Engineer: The target is carbon monoxide dehydrogenase subunit G from Epibacterium ulvae, possibly one domain of it. These are the starting sequences.
Target: MDLSTQEDVEAPIAQVFGALSDFEVVERTATRRGVDVVRRGGAGGAELGMGWDISFQLRGKDRNATMELVGYEPSTLIAIEGDGGGITGRFDIELIELSPSRTRIVVRTTLGAKTLPGRLLLQSMKLARGRIAQKYAQRISEYVELIESKLVNMA
Starting binder, a minibinder of 84 residues: MLFFLFIDVFADALEVVEEEGEPGYSEQIDILLDAMEEYEKSEEDEEEKNKKFMKKLKKYVPDDLKEEFEKLKKEYGIKDEDLQ

Here is the predicted structure of the unmutated complex.
């Protein structure tokens, strides 16, 4: 199941990439939301194959997932793969320089399933794809607004 | 934000499915999530896990998923007698 959206921000591409790839800040933000995060690798900075083990609450139960950094191109691309309970995710964030002070963020998500129960759950999501895509675009827009707000305040 | 894409996208998708479904669809989602966890934990071979899961779920499958349930049953080589 493929989802995509894009947003433009009034900020230089290097600053946008810096905000998206500051994994220490991302980890602290997750902890404030009650998500337990344990990093694997990347002690010397971003490197392909570094990852995270996460534990979070979903629908009244503790759930676990793993993520791995699979794409990292400064000012161009961040890609992460995730796996939780037989559901898989691929998340691509691509940056495009529109001008020295304006950046396009293209976000692509692919959800898959590895198990029979996961495939049935994924099928239920496909039946509601239209509204899921709408909610996805709204969620991404909210994230991008927060990033842009932080960059403006740091200027 | 990157971690939240997996968590929030998935959680939002489940919320949409629940809202579009008939009454009781929330229970169906919870049954599927529990089955996914049990499936991952089980040391049984994949063929036995699949038969066990479909046997458990066959009376709970909502009408809009029955076609996919039958498709998956055929794909995994599961017969009606396996689900009795």
């Amino acid at each position: 199941m493929d989802l995509s959206t894009q947003e433009d921000v009034e900020a230089p591409i290097a600053q946008v990439f810096g905000a998206l790839s500051d994994f220490e800040v991302v980890e602290r933000t997750a902890t404030r939301r009650g998500v337990d995060v344990v990093r694997r690798g990347g002690a010397g900075g971003a490197e392909l194959g570094m990852g995270w083990d996460i534990s979070f609450q979903l629908r009244g139960k503790d759930r676990n997932a793993t993520m791995e950094l699979v794409g990292y191109e400064p000012s161009t691309l961040i890609a992460i793969e995730g796996d939780g309970g037989g559901i898989t995710g691929r998340f691509d964030i691509e940056l495009i320089e529109l001008s020295p002070s304006r950046t396009r963020i293209v976000v692509r998500t692919t959800l898959g399933a590895k198990t029979l129960p996961g495939r049935l759950l994924l099928q239920s999501m496909k039946l509601a794809r239209g509204r899921i895509a709408q909610k996805y675009a709204q969620r991404i827009s909210e994230y991008v607004e927060l990033i842009e707000s932080k960059l403006v305040n740091m200027a | 934000m990157l971690f939240f894409l997996f968590i929030d996208v998935f959680a939002d998708a489940l919320e949409v499915v629940e809202e579009e479904g008939e009454p009781g669809y929330s229970e169906q989602i919870d049954i599927l999530l529990d089955a996914m966890e049990e499936y991952e934990k089980s040391e049984e071979d994949e063929e036995e896990k699949n038969k066990k899961f479909m046997k458990k779920l066959k009376k709970y499958v909502p009408d809009d998923l029955k076609e996919e349930f039958e498709k998956l049953k055929k794909e995994y080589g599961i017969k009606d007698e396996d689900l009795q």
All structures and binding effects discussed here are computed predictions; none has been measured in a laboratory.

Engineer: The first variant is p.Met1Ser + p.Leu14Phe + p.Val16Ile + p.Leu32Gly, with the starting binder as the template. Position 1 is in the leading loop, 14 and 16 are in helix 1, and 32 is in helix 2. Is it affinity-enhancing, affinity-reducing or neutral?

Analyst: Affinity-enhancing, by prediction, so all four substitutions enter the template. Binder Leu14 rests on target Leu121; Phe14 instead reaches target Leu58 and Met125. Ile16 keeps Val16's contacts with target Arg131 and Ile132. Ser1 trades Met1's contacts with Tyr143 and Ile147 for one with Val26, while Gly32 keeps only a slight touch on Pro117 and Leu121 where Leu32 lay against Leu120 and Leu121. One plausible reason is that the larger Phe14 suits this nonpolar patch, but the four changes are not separated.

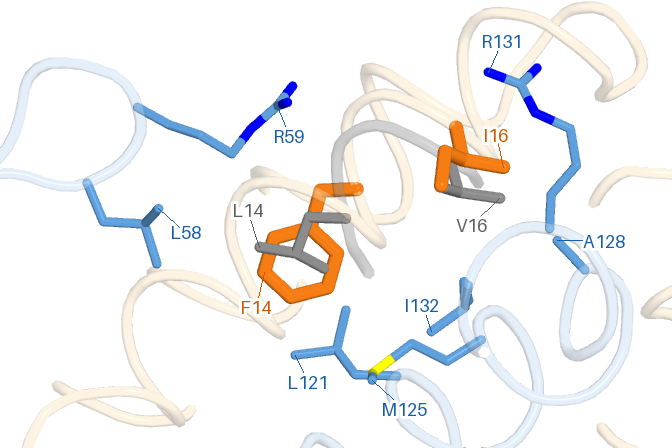
Close-up of p.Val16Ile and p.Leu14Phe, old side chains gray and new ones orange, with target residues including Leu58, Met125, Arg131 and Ile132 in blue. Throughout, dashed lines are the polar contacts of just the one model drawn; the text counts only contacts that most of the models share.

Engineer: Next is p.Ser1Ile + p.Ala13Phe + p.Asp30Tyr + p.Asn50Leu, in the loop, helix 1, helix 2 and helix 3. Is this combination deleterious to binding of the target?

Analyst: Yes, strongly so in the predictions, and the template stays as it is. In the template, Ser1 touches target Val26, Ala13 sits against Met125 and Ile132, Asp30 forms a salt bridge with Arg59, and Asn50 meets Leu116. The variant's modelled complex is too uncertain to read new contacts from. Tyr30 cannot supply the negative charge that Asp30 offers Arg59, which may contribute, but nothing here isolates the cause.

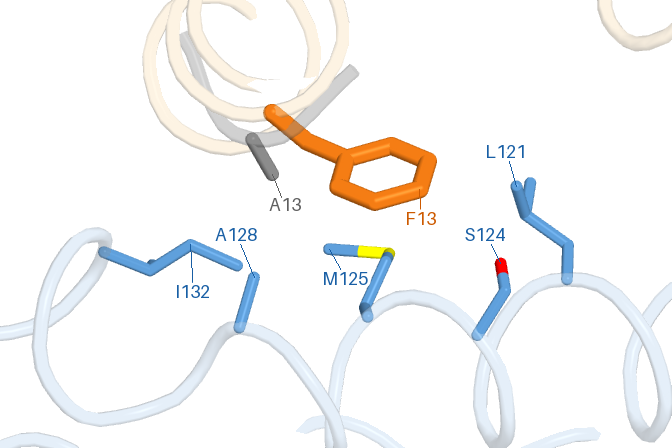
Close-up of p.Ala13Phe with target residues Leu121, Ser124, Met125, Ala128 and Ile132.

Engineer: Then p.Asn50Ile + p.Phe69Tyr, in helices 3 and 4. Does it undermine what the template already does well?

Analyst: Yes, it is predicted to undermine it badly, so neither substitution is kept. Yet Ile50 still lies against target Leu116, as Asn50 does. Phe69 only grazes target Leu120, and Tyr69 has no steady contact. Elsewhere, binder Phe14 loses Leu58 and Leu72 loses Arg119. These modest shifts do not explain so large a drop.

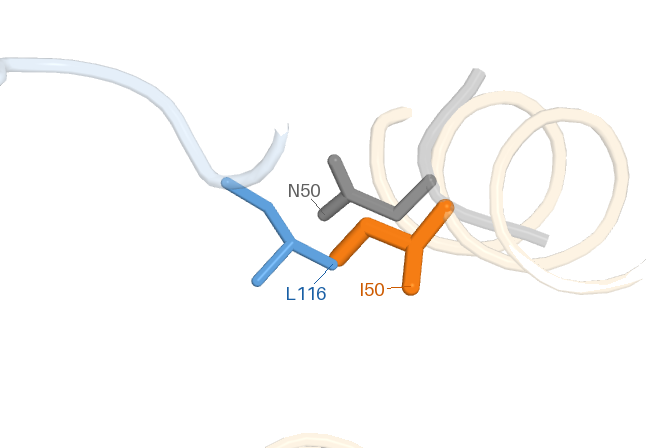
Close-up of p.Asn50Ile with target residue Leu116.

Engineer: Consider p.Glu75Met + p.Ile78Lys, at the end of helix 4 and in the loop after it. Which binds the target more tightly, this variant or the template?

Analyst: The template does, according to the predictions, and it carries on unchanged. Glu75 forms a salt bridge with target Arg119; Met75 only brushes that residue. Binder Tyr76 also loses its hydrogen bond to Arg119, and Lys78 gives up Ile78's faint touch on Leu116. The likely reason is that uncharged Met75 cannot pair with Arg119, though Lys78 may share the blame.

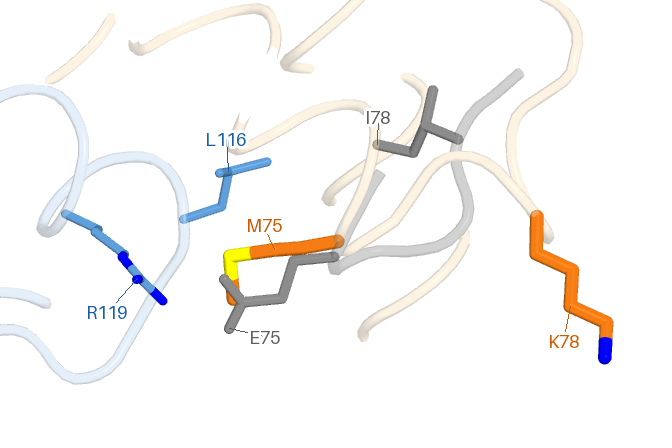
Close-up of p.Glu75Met and p.Ile78Lys with target residues Leu116 and Arg119.

Engineer: How would you classify p.Glu46Tyr + p.Glu68Asp, in helices 3 and 4: affinity-enhancing, affinity-reducing or neutral?

Analyst: Neutral, as modelled, and the template is retained. Position 46 has no steady target contact with either residue. Asp68 stays against target Gln123, as Glu68 does, and adds a hydrogen bond to it. Since Asp68 keeps both the charge and the neighbor, a small effect is unsurprising.

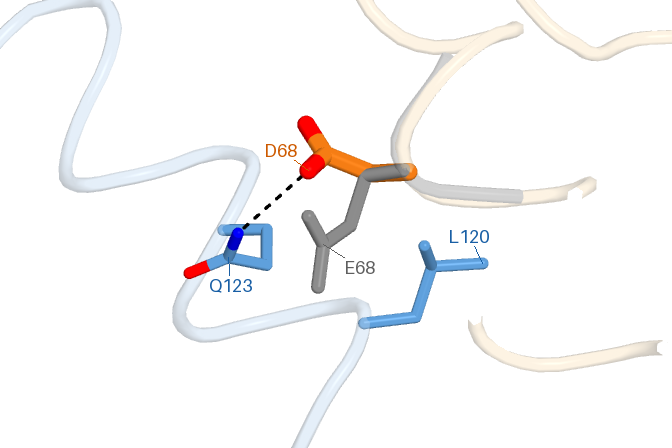
Close-up of p.Glu68Asp with target residues Leu120 and Gln123.

Engineer: The next pair is p.Asn50Val + p.Glu68Asn, again in helices 3 and 4. Is it deleterious?

Analyst: Yes, it is predicted to weaken binding, so the template does not change. Val50 holds on to target Leu116, and Asn68 keeps Gln123 while gaining a hydrogen bond to it. The losses are elsewhere: binder Phe14 from Leu58, Leu65 from Leu120, and Leu72 from Arg119. Suspicion falls on position 50, where Leu, Ile and Val have each come with a predicted loss, but always alongside other substitutions. The direct contacts give no reason.

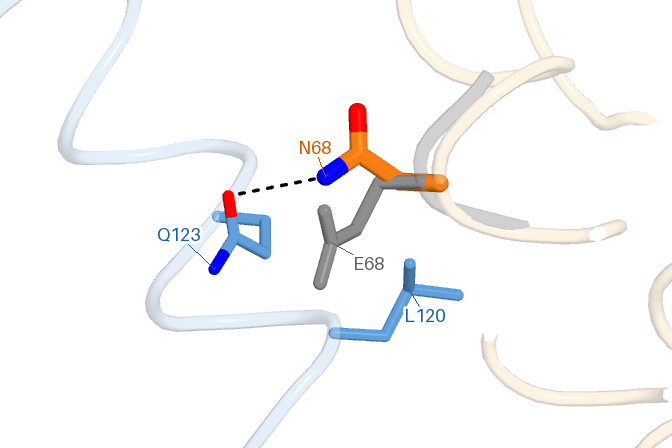
Close-up of p.Glu68Asn with target residues Leu120 and Gln123.

Engineer: Now p.Val9Leu + p.Glu40Arg, in helices 1 and 2. Does it undermine the template or build on it?

Analyst: It builds on it, in the predictions, and both substitutions are carried forward. Val9 lies against target Tyr136, whereas Leu9 reaches Leu3 and Leu111. Glu40 touches Gly85 and hydrogen-bonds to its backbone, but sits near the like charge of target Asp83; Arg40 rests on Asn64 instead. Relief of that repulsion is a reasonable inference, though the pair does not show which change matters. The gain comes despite binder Glu37 losing its salt bridge with Arg63.

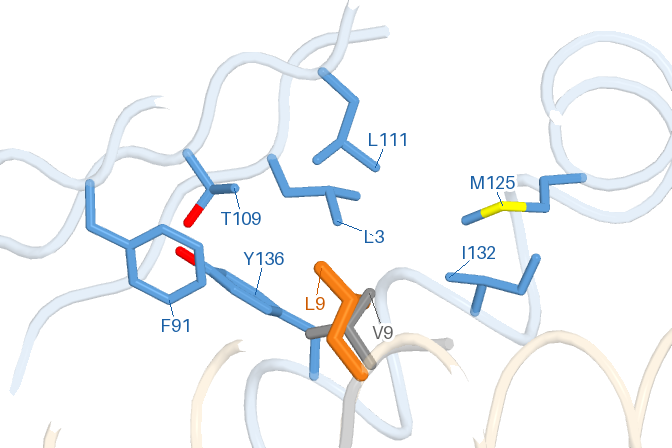
Close-up of p.Val9Leu with target residues including Leu3, Leu111, Ile132 and Tyr136.

Engineer: With Leu9 and Arg40 in the template, compare it with p.Leu2Phe + p.Asp8Phe, both in helix 1. Which binds more tightly?

Analyst: Neither; the two are predicted to be equivalent, and the template stands. Phe2 keeps Leu2's contacts with target Phe23 and Ile80 and adds Val26. Phe8 stays against Arg139 but loses Asp8's salt bridges with Arg33 and Arg139 and its hydrogen bond to Tyr143. The added nonpolar contact at position 2 may offset those losses, but the pair cannot confirm it.

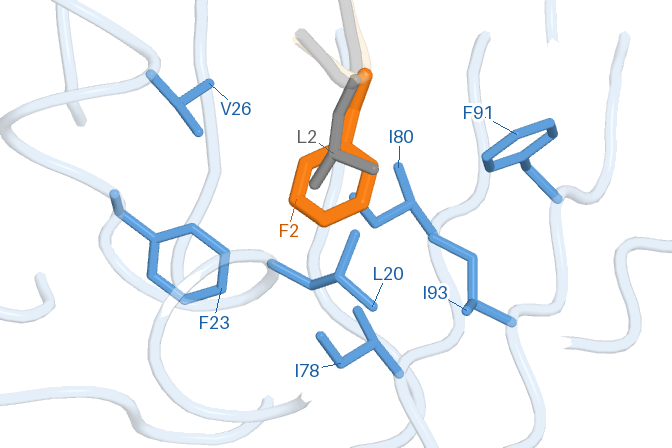
Close-up of p.Leu2Phe with target residues including Phe23, Val26, Ile80 and Ile93.

Engineer: What about p.Leu5Gly + p.Asp8Phe + p.Phe10Leu + p.Ile31Val, three in helix 1 and the last in helix 2? Enhancing, reducing or neutral?

Analyst: Neutral by prediction, with no change to the template. Leu5 touches target Phe91, Ile140 and Tyr143; Gly5 has no steady contact. Phe8 again gives up the charged pairs and now merely skims Arg33. Leu10 keeps Ile87 and Met125 but drops Leu111, and position 31 has no steady contact before or after. The contacts do not explain why these losses cost so little.

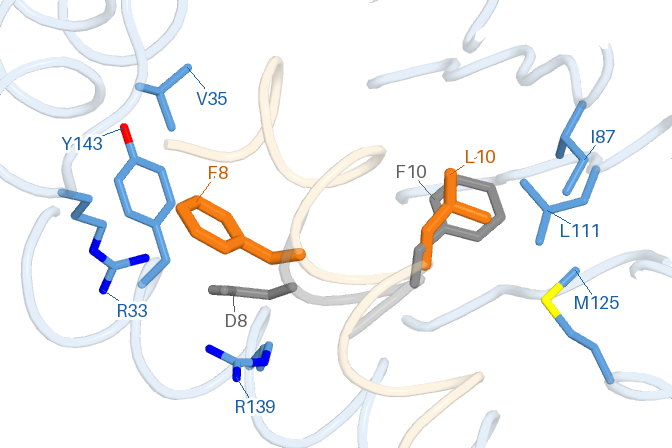
Close-up of p.Phe10Leu and p.Asp8Phe with target residues including Arg33, Ile87, Leu111, Met125 and Arg139.

Engineer: Is p.Ala11Ser + p.Glu37Ala, in helices 1 and 2, deleterious to binding?

Analyst: No, it is predicted to be neutral, and the template remains. Ser11 makes the same marginal touch on target Leu58 as Ala11. Ala37 loses Glu37's hydrogen bond to Asn64 and has no steady contact. That polar link probably contributes little here.

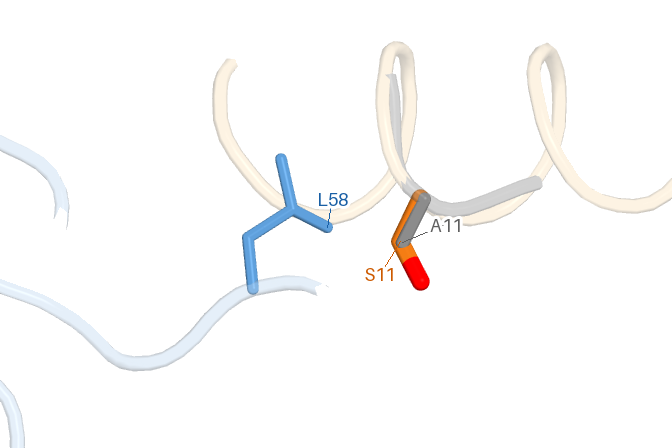
Close-up of p.Ala11Ser with target residue Leu58.

Engineer: Does p.Ala13Val + p.Glu20Phe + p.Ala35Thr + p.Glu37His undermine the template? Two are in helix 1 and two in helix 2.

Analyst: Yes, the predictions show weaker binding, and none of the four is adopted. Val13 keeps target Met125 and Ile132, and Thr35 keeps Pro117. His37 has only slight touches on Asp62 and Asn64. Phe20 moves to Leu127, abandoning Glu20's salt bridge with Arg131. Loss of that charge pairing is the likeliest contributor, since Ala37 gives up the same hydrogen bond without a predicted penalty, but the variant does not isolate it.

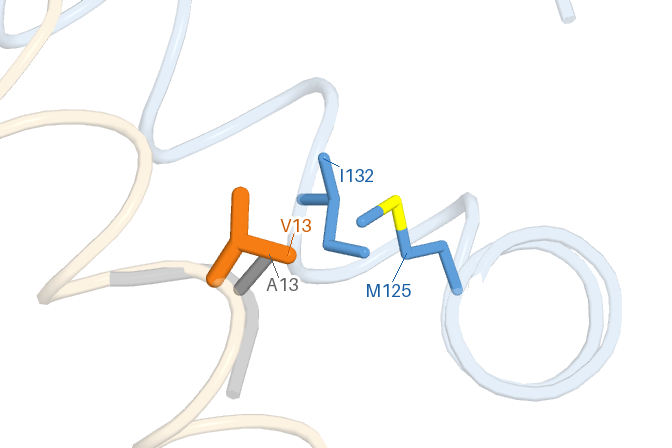
Close-up of p.Ala13Val with target residues Met125 and Ile132.

Engineer: Compare p.Gln28Asn + p.Glu68Ser, in helices 2 and 4, with the template. Which is the tighter binder?

Analyst: Neither; they look equivalent in the predictions, so the template holds. Gln28 hydrogen-bonds to target Ser124, while the shorter Asn28 only grazes it. Ser68 still lies against Gln123. A negative charge at position 68 seems unnecessary, as its neighbor Gln123 is uncharged.

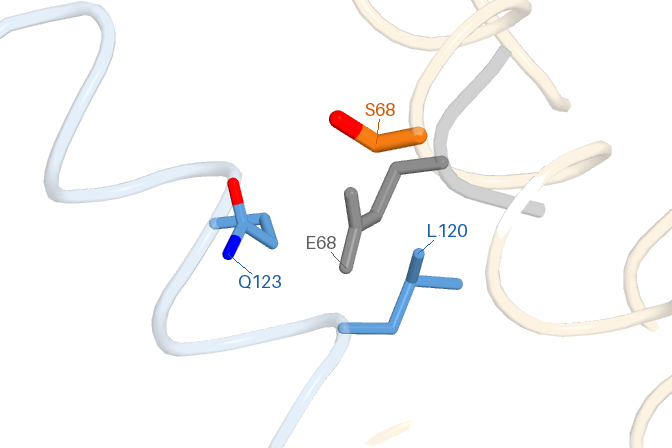
Close-up of p.Glu68Ser with target residues Leu120 and Gln123.

Engineer: Classify p.Phe6Ile + p.Gln28Phe + p.Leu65Gln + p.Tyr76Phe, spread over helices 1, 2 and 4.

Analyst: Neutral, as computed, and the template is unchanged. Ile6 keeps target Met67 and Phe91 but loses Ile80 and Gly89. Phe28 exchanges the hydrogen bond to Ser124 for contact with Leu120. Gln65 has only light touches where Leu65 sits against Leu120 and Gln123. Phe76 keeps Leu116 but loses Arg119, including the hydrogen bond. Nonpolar contact at 28 may compensate for some of this, though the combination hides individual effects.

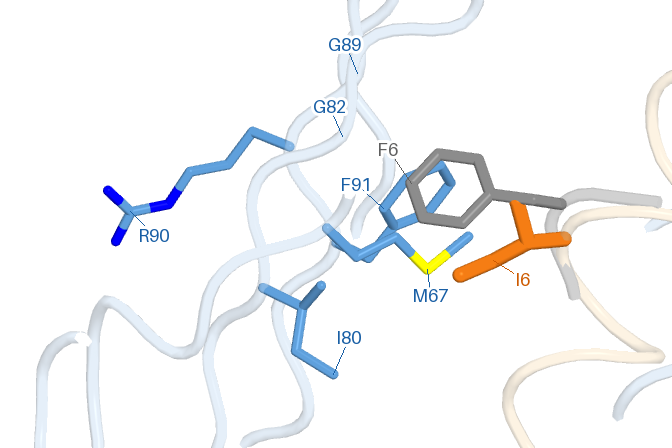
Close-up of p.Phe6Ile with target residues including Met67, Ile80, Gly89 and Phe91.

Engineer: Is p.Ile29Glu + p.Glu75Asp, in helices 2 and 4, deleterious?

Analyst: Yes, by a large predicted margin, so the template keeps Ile29 and Glu75. Glu29 stays on target Arg59 and even gains a salt bridge with it, but loses Ile29's contact with Leu121. Asp75 preserves the salt bridge with Arg119. Putting a charge where a nonpolar side chain met Leu121 may hurt, but the contacts do not account for the size of the drop.

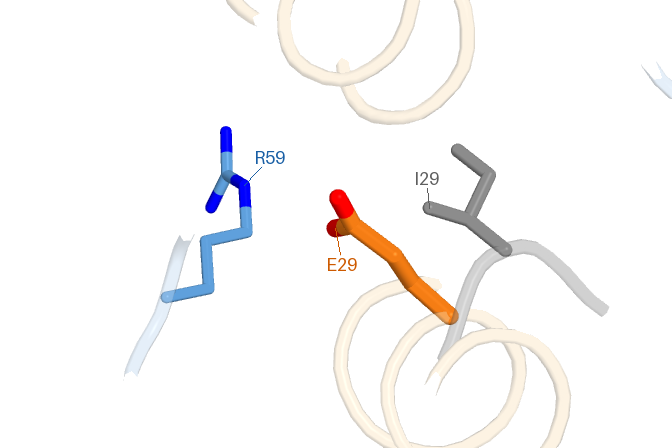
Close-up of p.Ile29Glu with target residue Arg59, the old binder laid onto the new pose.

Engineer: Next, p.Phe14Pro + p.Glu18Ala, both in helix 1. Does it erode the template's strengths?

Analyst: It does, according to the predictions, and the template is kept. Phe14 covers target Leu58, Leu121 and Met125; Pro14 just skims Leu58. Glu18 forms a salt bridge with Arg59, which Ala18 reduces to a light touch. The smaller Pro14 and uncharged Ala18 each give up an evident contact, so either or both may be responsible.

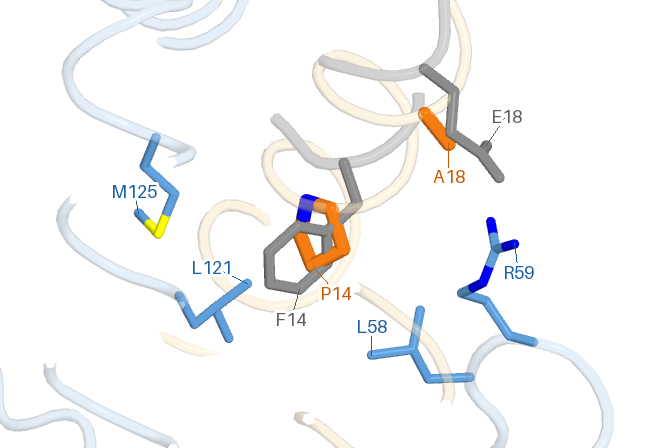
Close-up of p.Phe14Pro and p.Glu18Ala with target residues Leu58, Arg59, Leu121 and Met125.

Engineer: And p.Phe4Asn + p.Leu9Tyr + p.Glu46Thr + p.Glu68Gly, in helices 1, 3 and 4: does this variant or the template bind more tightly?

Analyst: Neither is favored; they are predicted to be on a par, and the template stays. Asn4 keeps target Arg33 but loses Thr29, Ala30 and Tyr143. Tyr9 retains Leu3 and Leu111 and adds Met125, Ile132 and Tyr136. Thr46 loses a marginal touch on Lys114, and Gly68 only glances off Gln123. The larger Tyr9 may make up for the loss at position 4.

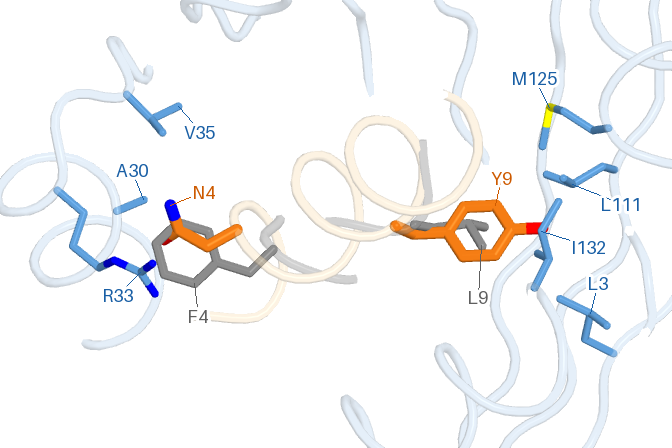
Close-up of p.Leu9Tyr and p.Phe4Asn with target residues including Leu3, Arg33, Leu111, Met125 and Ile132.

Engineer: Which design leads overall, and how does it differ from the start?

Analyst: The current template leads, with predicted binding better than the start's. It carries p.Met1Ser + p.Val9Leu + p.Leu14Phe + p.Val16Ile + p.Leu32Gly + p.Glu40Arg.
Overall best design: SLFFLFIDLFADAFEIVEEEGEPGYSEQIDIGLDAMEEYRKSEEDEEEKNKKFMKKLKKYVPDDLKEEFEKLKKEYGIKDEDLQ

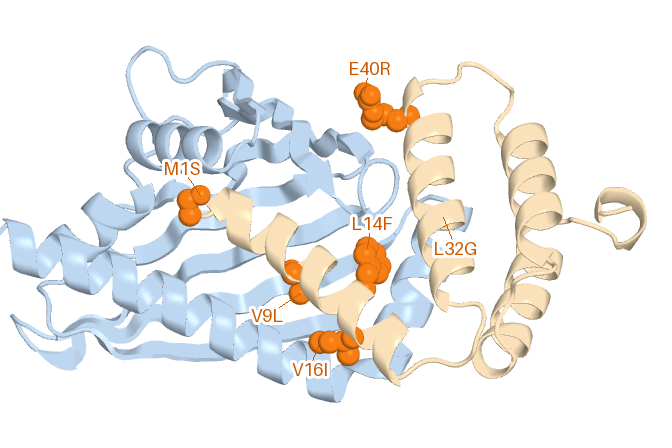
The whole final complex, target pale blue and binder pale orange, with side chains that differ from the start shown as orange spheres.

Engineer: What does this target want from a binder?

Analyst: The predictions favor a nonpolar first helix. Its residues 2 to 7, 9, 10, 13, 14 and 16 cover a largely nonpolar target surface that includes Phe23, Val26, Phe91, Leu111, Met125 and Ile132. Leu or Tyr suits position 9, and a large aromatic looks useful at 14. Single positions have some slack: Phe2, Asn4, Gly5, Ile6 and Leu10 all occur in variants predicted to be neutral.

Around that core, acidic side chains suit the target's basic residues: Glu18 and Asp30 face Arg59, Glu20 faces Arg131, Asp34 faces Lys61 and Arg63, and Glu75 faces Arg119. Variants that remove the charge at 18, 20, 30 or 75 are all predicted to be weaker, though each contains other changes. Asp8 is an exception, as Phe8 appears twice without a predicted penalty. Positions 28 and 68 also look tolerant, though Asn68 appears in a weaker variant with Val50.

What to avoid is less certain. An acid at 40, near target Asp83, looks less favorable than Arg. Leu, Ile or Val at 50 and Glu at 29 appear only in variants predicted to be weaker, so the safer choice is to keep Asn50 and Ile29 until each change is tested alone.